Design review of a minibinder against a Myxococcia hydrolase-family protein

The target is a phospholipase/carboxylesterase/thioesterase domain-containing protein from Myxococcia, or possibly one domain of it. The site is built mostly from loops, with hydrophobic and aromatic patches alongside a glycine-rich stretch and several charged residues.

Target sequence: MGACKPAPPAAEMPGEPEVKSFVFKHDGIVRDVGIFDPSPEAAEASRPLVMVLHGGLGDDDDTVALSFGKLNRLAAEDGFLVAYPSGVGGHWNDGRNVQRYVAQRERVRDVDFLTKLVDELAQEHNADLDAVFFVGVSDGAMMAHRFACERTAKLRAFAAVIGAMPYNVARRSSRCGREPLSVLMINGTEDPIVPWEGGVVQFDEQKLGRVLSPERTFDFWKRHNGCEDVELSMIPDFVPSDGTRIERRKATGCRGETKVELFAVRGAGHTWPSGWQYLPESMVGTISKDIDAAVAAWRFFQSTL

Starting binder sequence: MRRRRRRGSYSKEEREKGLAVLRYYIRKYLPSYTPEEVERLARKVWDELGGGYSEEEYRLIFKQMAAFIS

Backbone model:
């Protein structure tokens, strides 16, 4: 019979350090930014910064980050900062040129915004400029690819979940920096929104710009980093009943000992592994529980330090 | 009085109230949607989820949906 209906994430968890909000003015636009700083008084040394890119929409005060609380717990345990900037009109100018998105129609300078925000967080929160990481989900993943191309030296690594490189970013890749950087991609092979084969991103009959396939996006970064070989392995099937398996594609022999990896989540849809089934499987596909994407991203970042 | 969560058991009045809530949050969290797109998505979500969600639960569903889909 039908699968379990989706349930919203749990309400606020009392007793956890909260995400504090501030505003950052850029190009005459007021941008809302959340920050989770687990030890604001005790920072003797600079700390890694994880910037979470999503379409931060609405006016709510929900402190449960799109990281599903786990990035904040990891930050408290391992001593790093997490920032949650908001897109304009709920979107990033990620290079897809989708005219219905105000950020893209109005050419909001999100690459410059994120650059200046990183610098602000280094100054005001003692973020380590040599340990800046992005985690992007969906259009935030597309924005992470754009930012990494245009400001390559600003990131030590990034993780792109359920998004791929926008076609226009790849087409203009002569604008990318030359430095290698570490990249993790996590994409479902049955994603009905961001097709595994690439091409037009779509939801509910709307055409939302074009991306490279996850495999071609992986090949882009493999080439960018001068990687020599590719290794394939299977991540253990920790939850066989979810009907998914994860193939890890790892580029090796890369410049600067950088890492380029693709987790092909076979059978999964437009979902965050071990996250929330936010819409029915018929609309967005299956969620894998064989990894936790927040944990995978942070451990990947740690491996580069 | 308890709400039944059986498939296809919602009254016409319950459905119309649910659709009104869904339209409101779709407009709020997907502001680029036209009225036709709002109506189509609201009906699709109702057909898949049905009732049994509070207004706050629908709010959280659409907030997260926007972060993953847009």
């Amino acid at each position: 019979m039908g699968a379990c209906k989706p349930a919203p994430p749990a309400a606020e968890m009392p007793g956890e350090p909260e995400v504090k909000s501030f505003v950052f003015k850029h190009d005459g636009i007021v941008r809302d930014v959340g920050i989770f700083d687990p030890s604001p008084e005790a920072a003797e040394a600079s700390r890694p910064l994880v910037m979470v890119l999503h379409g931060g929409l609405g006016d709510d005060d929900d402190t449960v980050a799109l990281s599903f609380g786990k990035l904040n717990r990891l930050a408290a345990e391992d001593g790093f900062l997490v920032a949650y900037p908001s897109g304009v009109g709920g979107h990033w100018n990620d290079g897809r040129n989708v005219q219905r998105y105000v950020a893209q129609r109005e050419r909001v300078r999100d690459v410059d915004f994120l650059t200046k925000l990183v610098d602000e967080l280094a100054q005001e929160h003692n973020a380590d400029l040599d340990a800046v990481f992005f985690v992007g989900v969906s259009d935030g993943a597309m924005m992470a690819h754009r930012f990494a191309c245009e400001r390559t030296a600003k990131l030590r690594a990034f993780a792109a979940v359920i998004g791929a490189m926008p076609y226009n970013v790849a087409r203009r890749s002569s604008r990318c920096g030359r430095e290698p950087l570490s990249v993790l991609m996590i994409n479902g092979t049955e994603d009905p929104i961001v097709p595994w084969e690439g091409g037009v991103v779509q939801f509910d009959e709307q055409k939302l710009g074009r991306v490279l396939s996850p495999e071609r996006t992986f090949d882009f970064w493999k080439r960018h980093n001068g990687c020599e070989d590719v290794e394939l392995s299977m991540i253990p099937d920790f939850v066989p009943s979810d009907g998914t398996r994860i193939e890890r594609r790892k580029a090796t022999g890369c410049r600067g000992e950088t890492k380029v990896e693709l987790f092909a989540v076979r059978g999964a849809g437009h979902t965050w592994p071990s996250g929330w089934q936010y819409l029915p499987e018929s609309m967005v596909g299956t969620i894998s529980k064989d990894i936790d994407a927040a944990v995978a991203a942070w451990r990947f970042f740690q491996s580069t330090l | 009085m308890r709400r039944r969560r059986r498939r296809g058991s919602y009254s016409k009045e319950e459905r119309e109230k649910g659709l009104a809530v869904l339209r409101y949050y779709i407009r709020k969290y997907l502001p680029s949607y036209t009225p036709e797109e709002v109506e189509r998505l609201a009906r699709k979500v109702w057909d898949e989820l049905g009732g049994g969600y509070s207004e706050e639960e629908y709010r959280l569903i659409f907030k997260q949906m926007a972060a993953f889909i847009s």

The 70-residue binder meets the target mainly through its second and third helices and its C-terminal tail. Every structure and outcome here is computed rather than measured, so effects on binding are plausible estimates at best.

Round 1 makes K63Y+Q64Y in the third helix, where Lys63 forms a salt bridge with target Asp60 and Gln64 rests against target Trp276 and Tyr278. The pair outperforms the start in silico and becomes the current lead. Tyr63 lies against target Asp62 and Leu66, while Tyr64 keeps the old contacts and adds target Ala65 and Phe68. Both also hydrogen-bond to target backbone, so a broad ring with a polar tip may suit this surface.

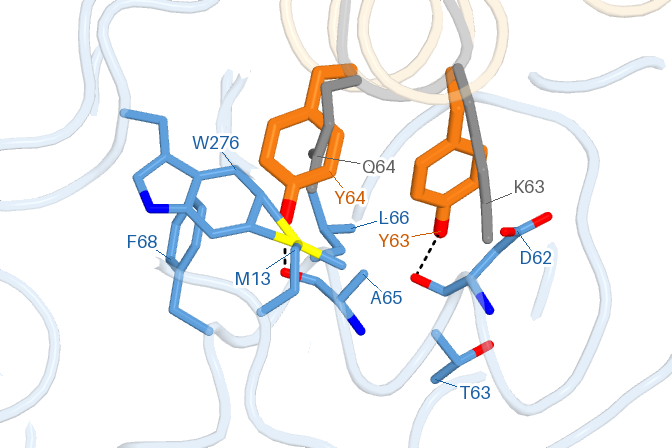
K63Y+Q64Y, with old side chains in gray, new ones in orange, and target residues including Asp62, Leu66 and Trp276 in blue. Each close-up shows one of several predicted models, with close polar atoms joined by dashes; a bond that most other predictions lack is treated as absent in the text.

Round 2 tries L41S+L49M in the second helix, where the leucines touch target Phe203 and Pro280, respectively. The variant underperforms the current lead in silico. Met49 still reaches Pro280, but Ser41 has no stable partner, making lost hydrophobic contact at position 41 the likelier cause.

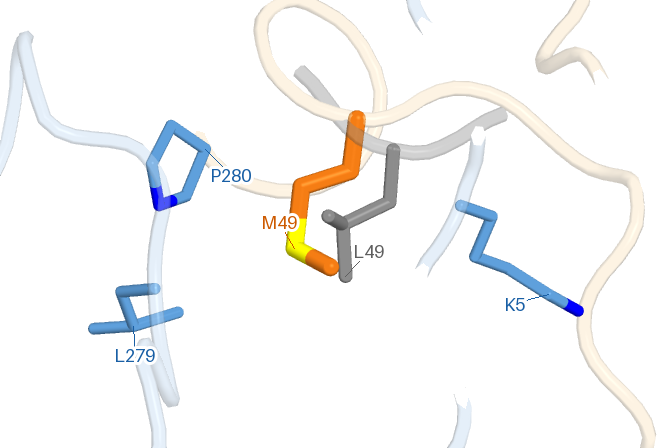
L49M beside target Lys5, Leu279 and Pro280.

Round 3 tests A66V, at a third-helix alanine that grazes target Gly55 and Gly56. In silico, it underperforms by a wide margin. Valine adds only a faint contact with target Gly90, while binder Pro31, Tyr63 and Tyr64 each lose a contact. A branched side chain probably crowds the glycine-rich loop.

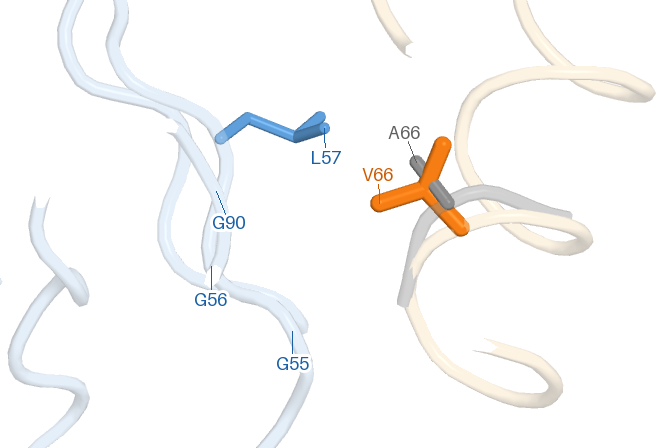
A66V near target Gly55, Gly56, Leu57 and Gly90.

Round 4 makes S32A+E37A. Loop residue Ser32 hydrogen-bonds through its backbone to target Arg100, and second-helix Glu37 pairs with that arginine and hydrogen-bonds to target Gln206. The design underperforms severely in silico and cannot be placed reliably on the target. Removing the glutamate's charge is a plausible cause, though neither substitution is tested alone.

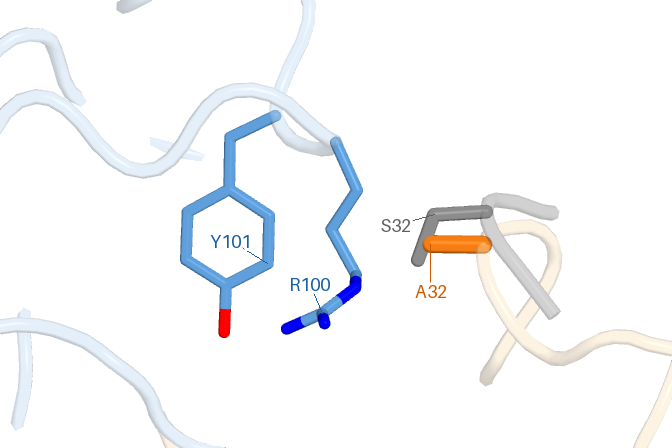
S32A next to target Arg100 and Tyr101.

Round 5 introduces Y33E+E48P. Loop residue Tyr33 leans on target Gln206, and second-helix Glu48 hydrogen-bonds to target Ser282 and touches Met283. This combination greatly underperforms in silico. Its position on the target is uncertain, but proline may distort the helix, and glutamate may be a poor stand-in for the ring.

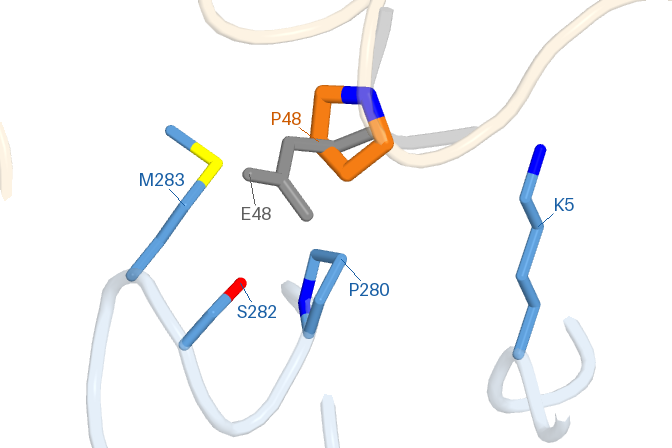
E48P laid onto the earlier design's pose, near target Pro280, Ser282 and Met283.

Round 6 combines E48K+F68V. Glu48 sits by target Ser282 and Met283, while binder Phe68, in the third helix, nestles among target Val137, Ile162, Trp272, Tyr278 and the target's own Phe68. Its backbone hydrogen-bonds to target Ser138 and His270. The result heavily underperforms in silico, with no dependable binding arrangement. Valine likely underfills the pocket, although the charge reversal could also contribute.

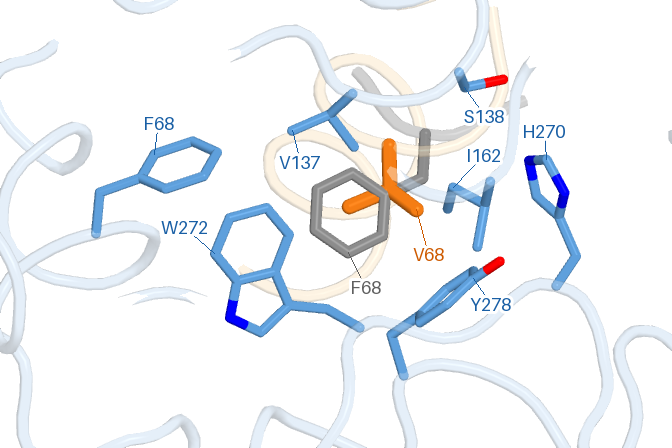
F68V among target Val137, Ile162, Trp272 and Tyr278.

Round 7 tries Y29K+Y63N. First-helix Tyr29 only brushes target Leu57 and Asp62, whereas Tyr63 contacts target Asp62 and Leu66. In silico, the pair markedly underperforms the current lead. Lys29 gains a salt bridge to Asp62, but Asn63 loses Leu66 and the hydrogen bond to the Asp62 backbone. The new charge pair apparently cannot replace what the tyrosines supply.

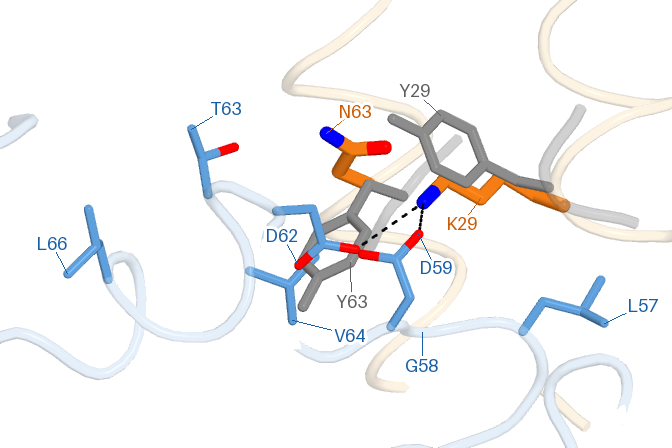
Y29K+Y63N around target Leu57, Asp62 and Leu66.

Round 8 makes A67I in the third helix, where alanine touches target Leu66 and shares a backbone hydrogen bond with target Gly55. The variant is about level in silico and is not kept. Isoleucine contacts target His54 instead, and binder Ile61 picks up target Leu279, suggesting an even trade.

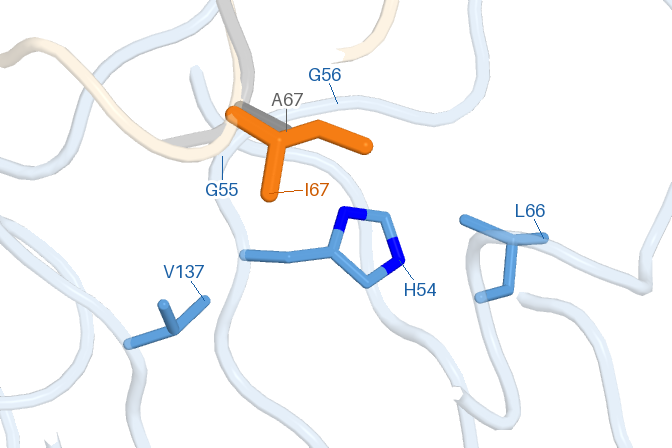
A67I beside target His54, Gly55 and Leu66.

Round 9 pairs K28W+F68R, replacing a first-helix lysine that skims target Leu57 and the phenylalanine in the pocket by target Val137 and Trp272. It underperforms sharply in silico, and no trustworthy pose emerges. Burying a charge there is probably costly, which fits round 6, but neither round isolates position 68.

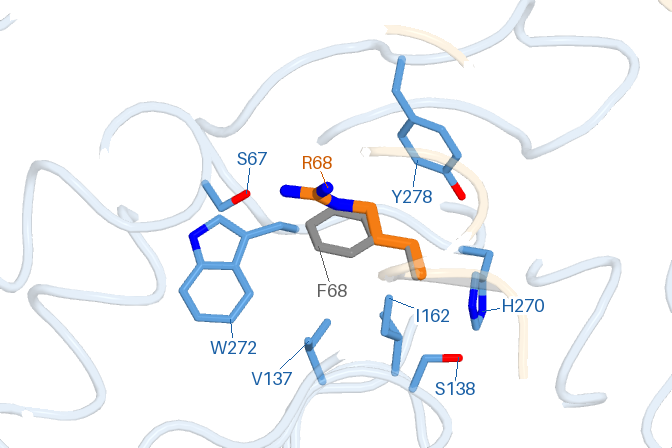
F68R among target Val137, Ile162, Trp272 and Tyr278.

Round 10 tests P31L+S70P. Loop residue Pro31 touches target Leu57, and the terminal Ser70 hydrogen-bonds to target Arg96, Tyr101 and Asp139. This design outperforms in silico and takes over as the current lead. Leu31 meets target Gly89. Pro70 retains the backbone bonds to Arg96 and Tyr101 and fits against target Ser138, Asp139, Met142, Ile193 and Val201. Its rigid ring plausibly fills a partly hydrophobic recess, though Leu31 may share the credit.

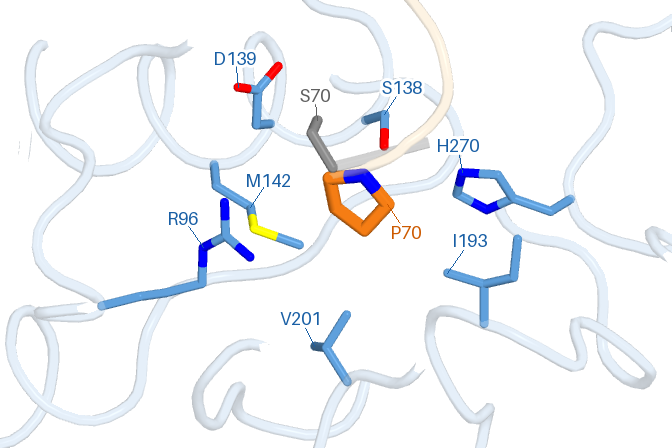
S70P with target Arg96, Asp139, Met142, Ile193 and Val201.

Round 11 makes A66R, at an alanine now resting on target Leu57. The substitution strongly underperforms in silico. Arginine touches target Gly56 and Leu57 and forms a salt bridge with Asp59, but binder Tyr63 and Tyr64 both lose target Leu66, and Tyr64 also loses target Tyr278. As with valine, extra bulk seems to unseat the neighbouring tyrosines.

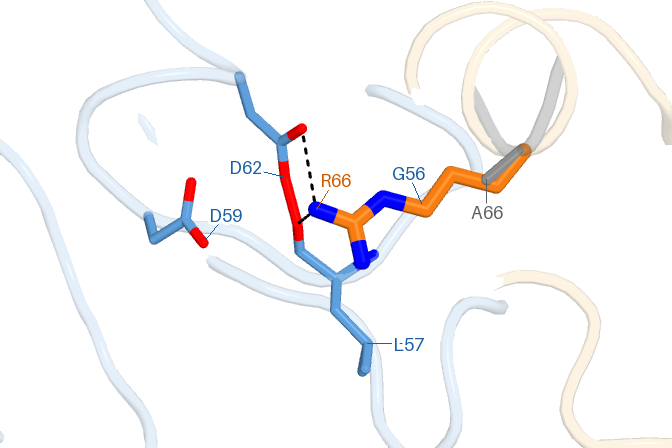
A66R near target Gly56, Leu57, Asp59 and Asp62.

Round 12 tries L31I+P70A, changing the leucine on target Gly89 and the proline by target Met142, Ile193 and Val201. In silico, it underperforms by a large margin. Ile31 still touches Gly89, while Ala70 makes backbone hydrogen bonds but lacks the ring's packing. Those bonds alone appear insufficient, although branching at position 31 may also matter.

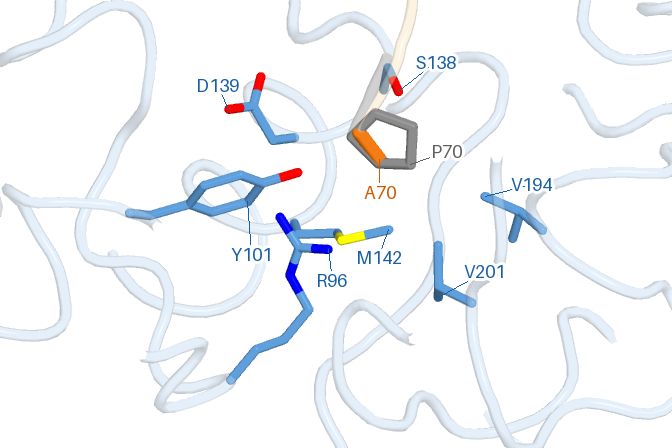
P70A with target Arg96, Tyr101, Ser138 and Met142.

Round 13 introduces Y53M+P70G, altering a loop tyrosine that lies on target Lys5 and the same recessed proline. The variant underperforms in silico. Met53 finds no lasting contact, and Gly70 only grazes target His91, Tyr101 and Asp139. Lost packing at either position could be responsible; the contacts do not explain why the drop is milder than in round 12.

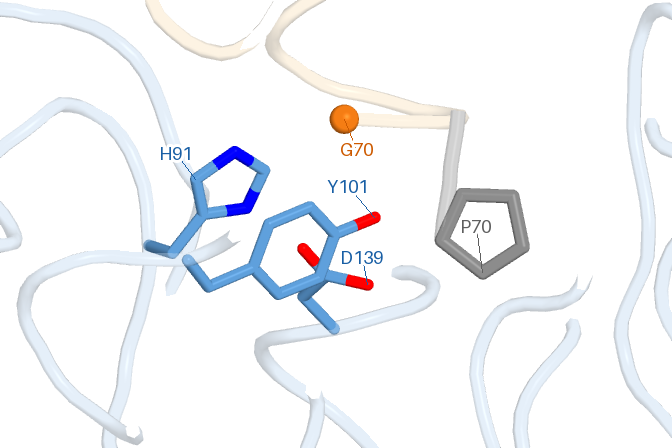
P70G, with the old binder laid onto the new pose, near target His91, Tyr101 and Asp139.

Round 14 makes V45L in the second helix, where valine scarcely reaches target Met283. It outperforms in silico and becomes the current lead. Leu45 settles against Met283, probably because the longer side chain closes a hydrophobic gap. Elsewhere, binder Arg59 and Tyr63 gain contacts with target Asp62, while some others lapse.

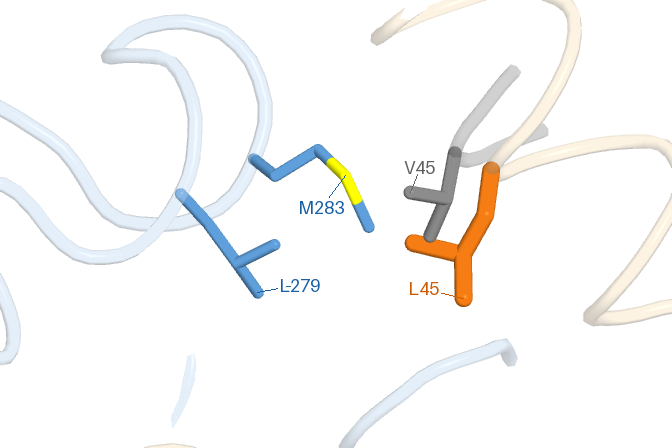
V45L beside target Leu279 and Met283.

Round 15 tests L60I in the third helix, where leucine touches target Pro8 and Trp276. Performance is essentially unchanged in silico, so leucine stays. Isoleucine keeps both partners and adds target Met13, suggesting that either hydrophobic shape fits.

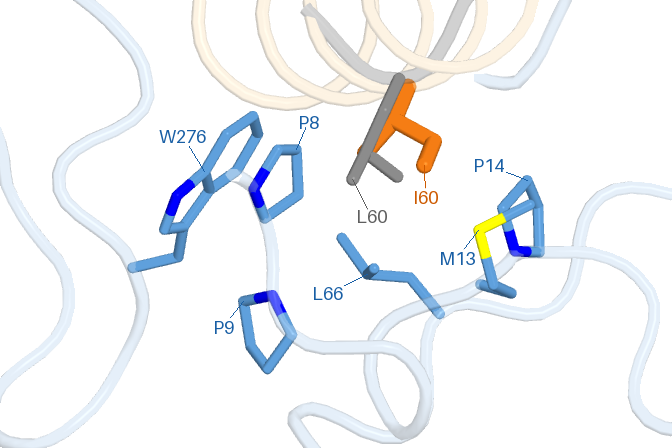
L60I near target Pro8, Met13 and Trp276.

The best design overall comes from round 14 and carries P31L+V45L+K63Y+Q64Y+S70P. It far outperforms the start in silico, and its interface is predicted with confidence.

Final binder sequence: MRRRRRRGSYSKEEREKGLAVLRYYIRKYLLSYTPEEVERLARKLWDELGGGYSEEEYRLIFYYMAAFIP

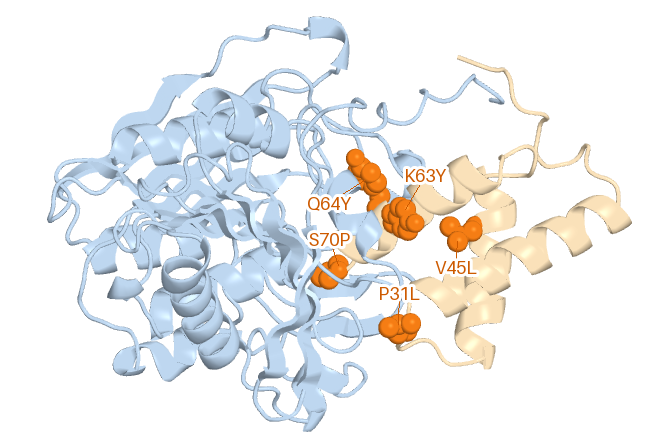
The whole final complex, with the target in pale blue, the binder in pale orange and side chains that differ from the start as orange spheres.

The predictions favor a binder anchored by its third helix and tail: phenylalanine at 68 for the pocket lined by target Val137, Ile162, Trp272 and Tyr278, tyrosines at 63 and 64 around target Leu66, and proline at 70 against target Met142, Ile193 and Val201. In support, they favor leucine at 45 reaching target Met283, leucines at 31 and 41, and glutamates at 37 and 48 facing target Arg100 and Ser282. Of these preferences, only Leu45 is isolated by a single substitution.

The predictions also favor keeping position 66 as small as alanine, even when a larger residue offers a salt bridge. With less certainty, they argue against shrinking or charging position 68, removing the rings at 63 and 70, or placing proline at 48.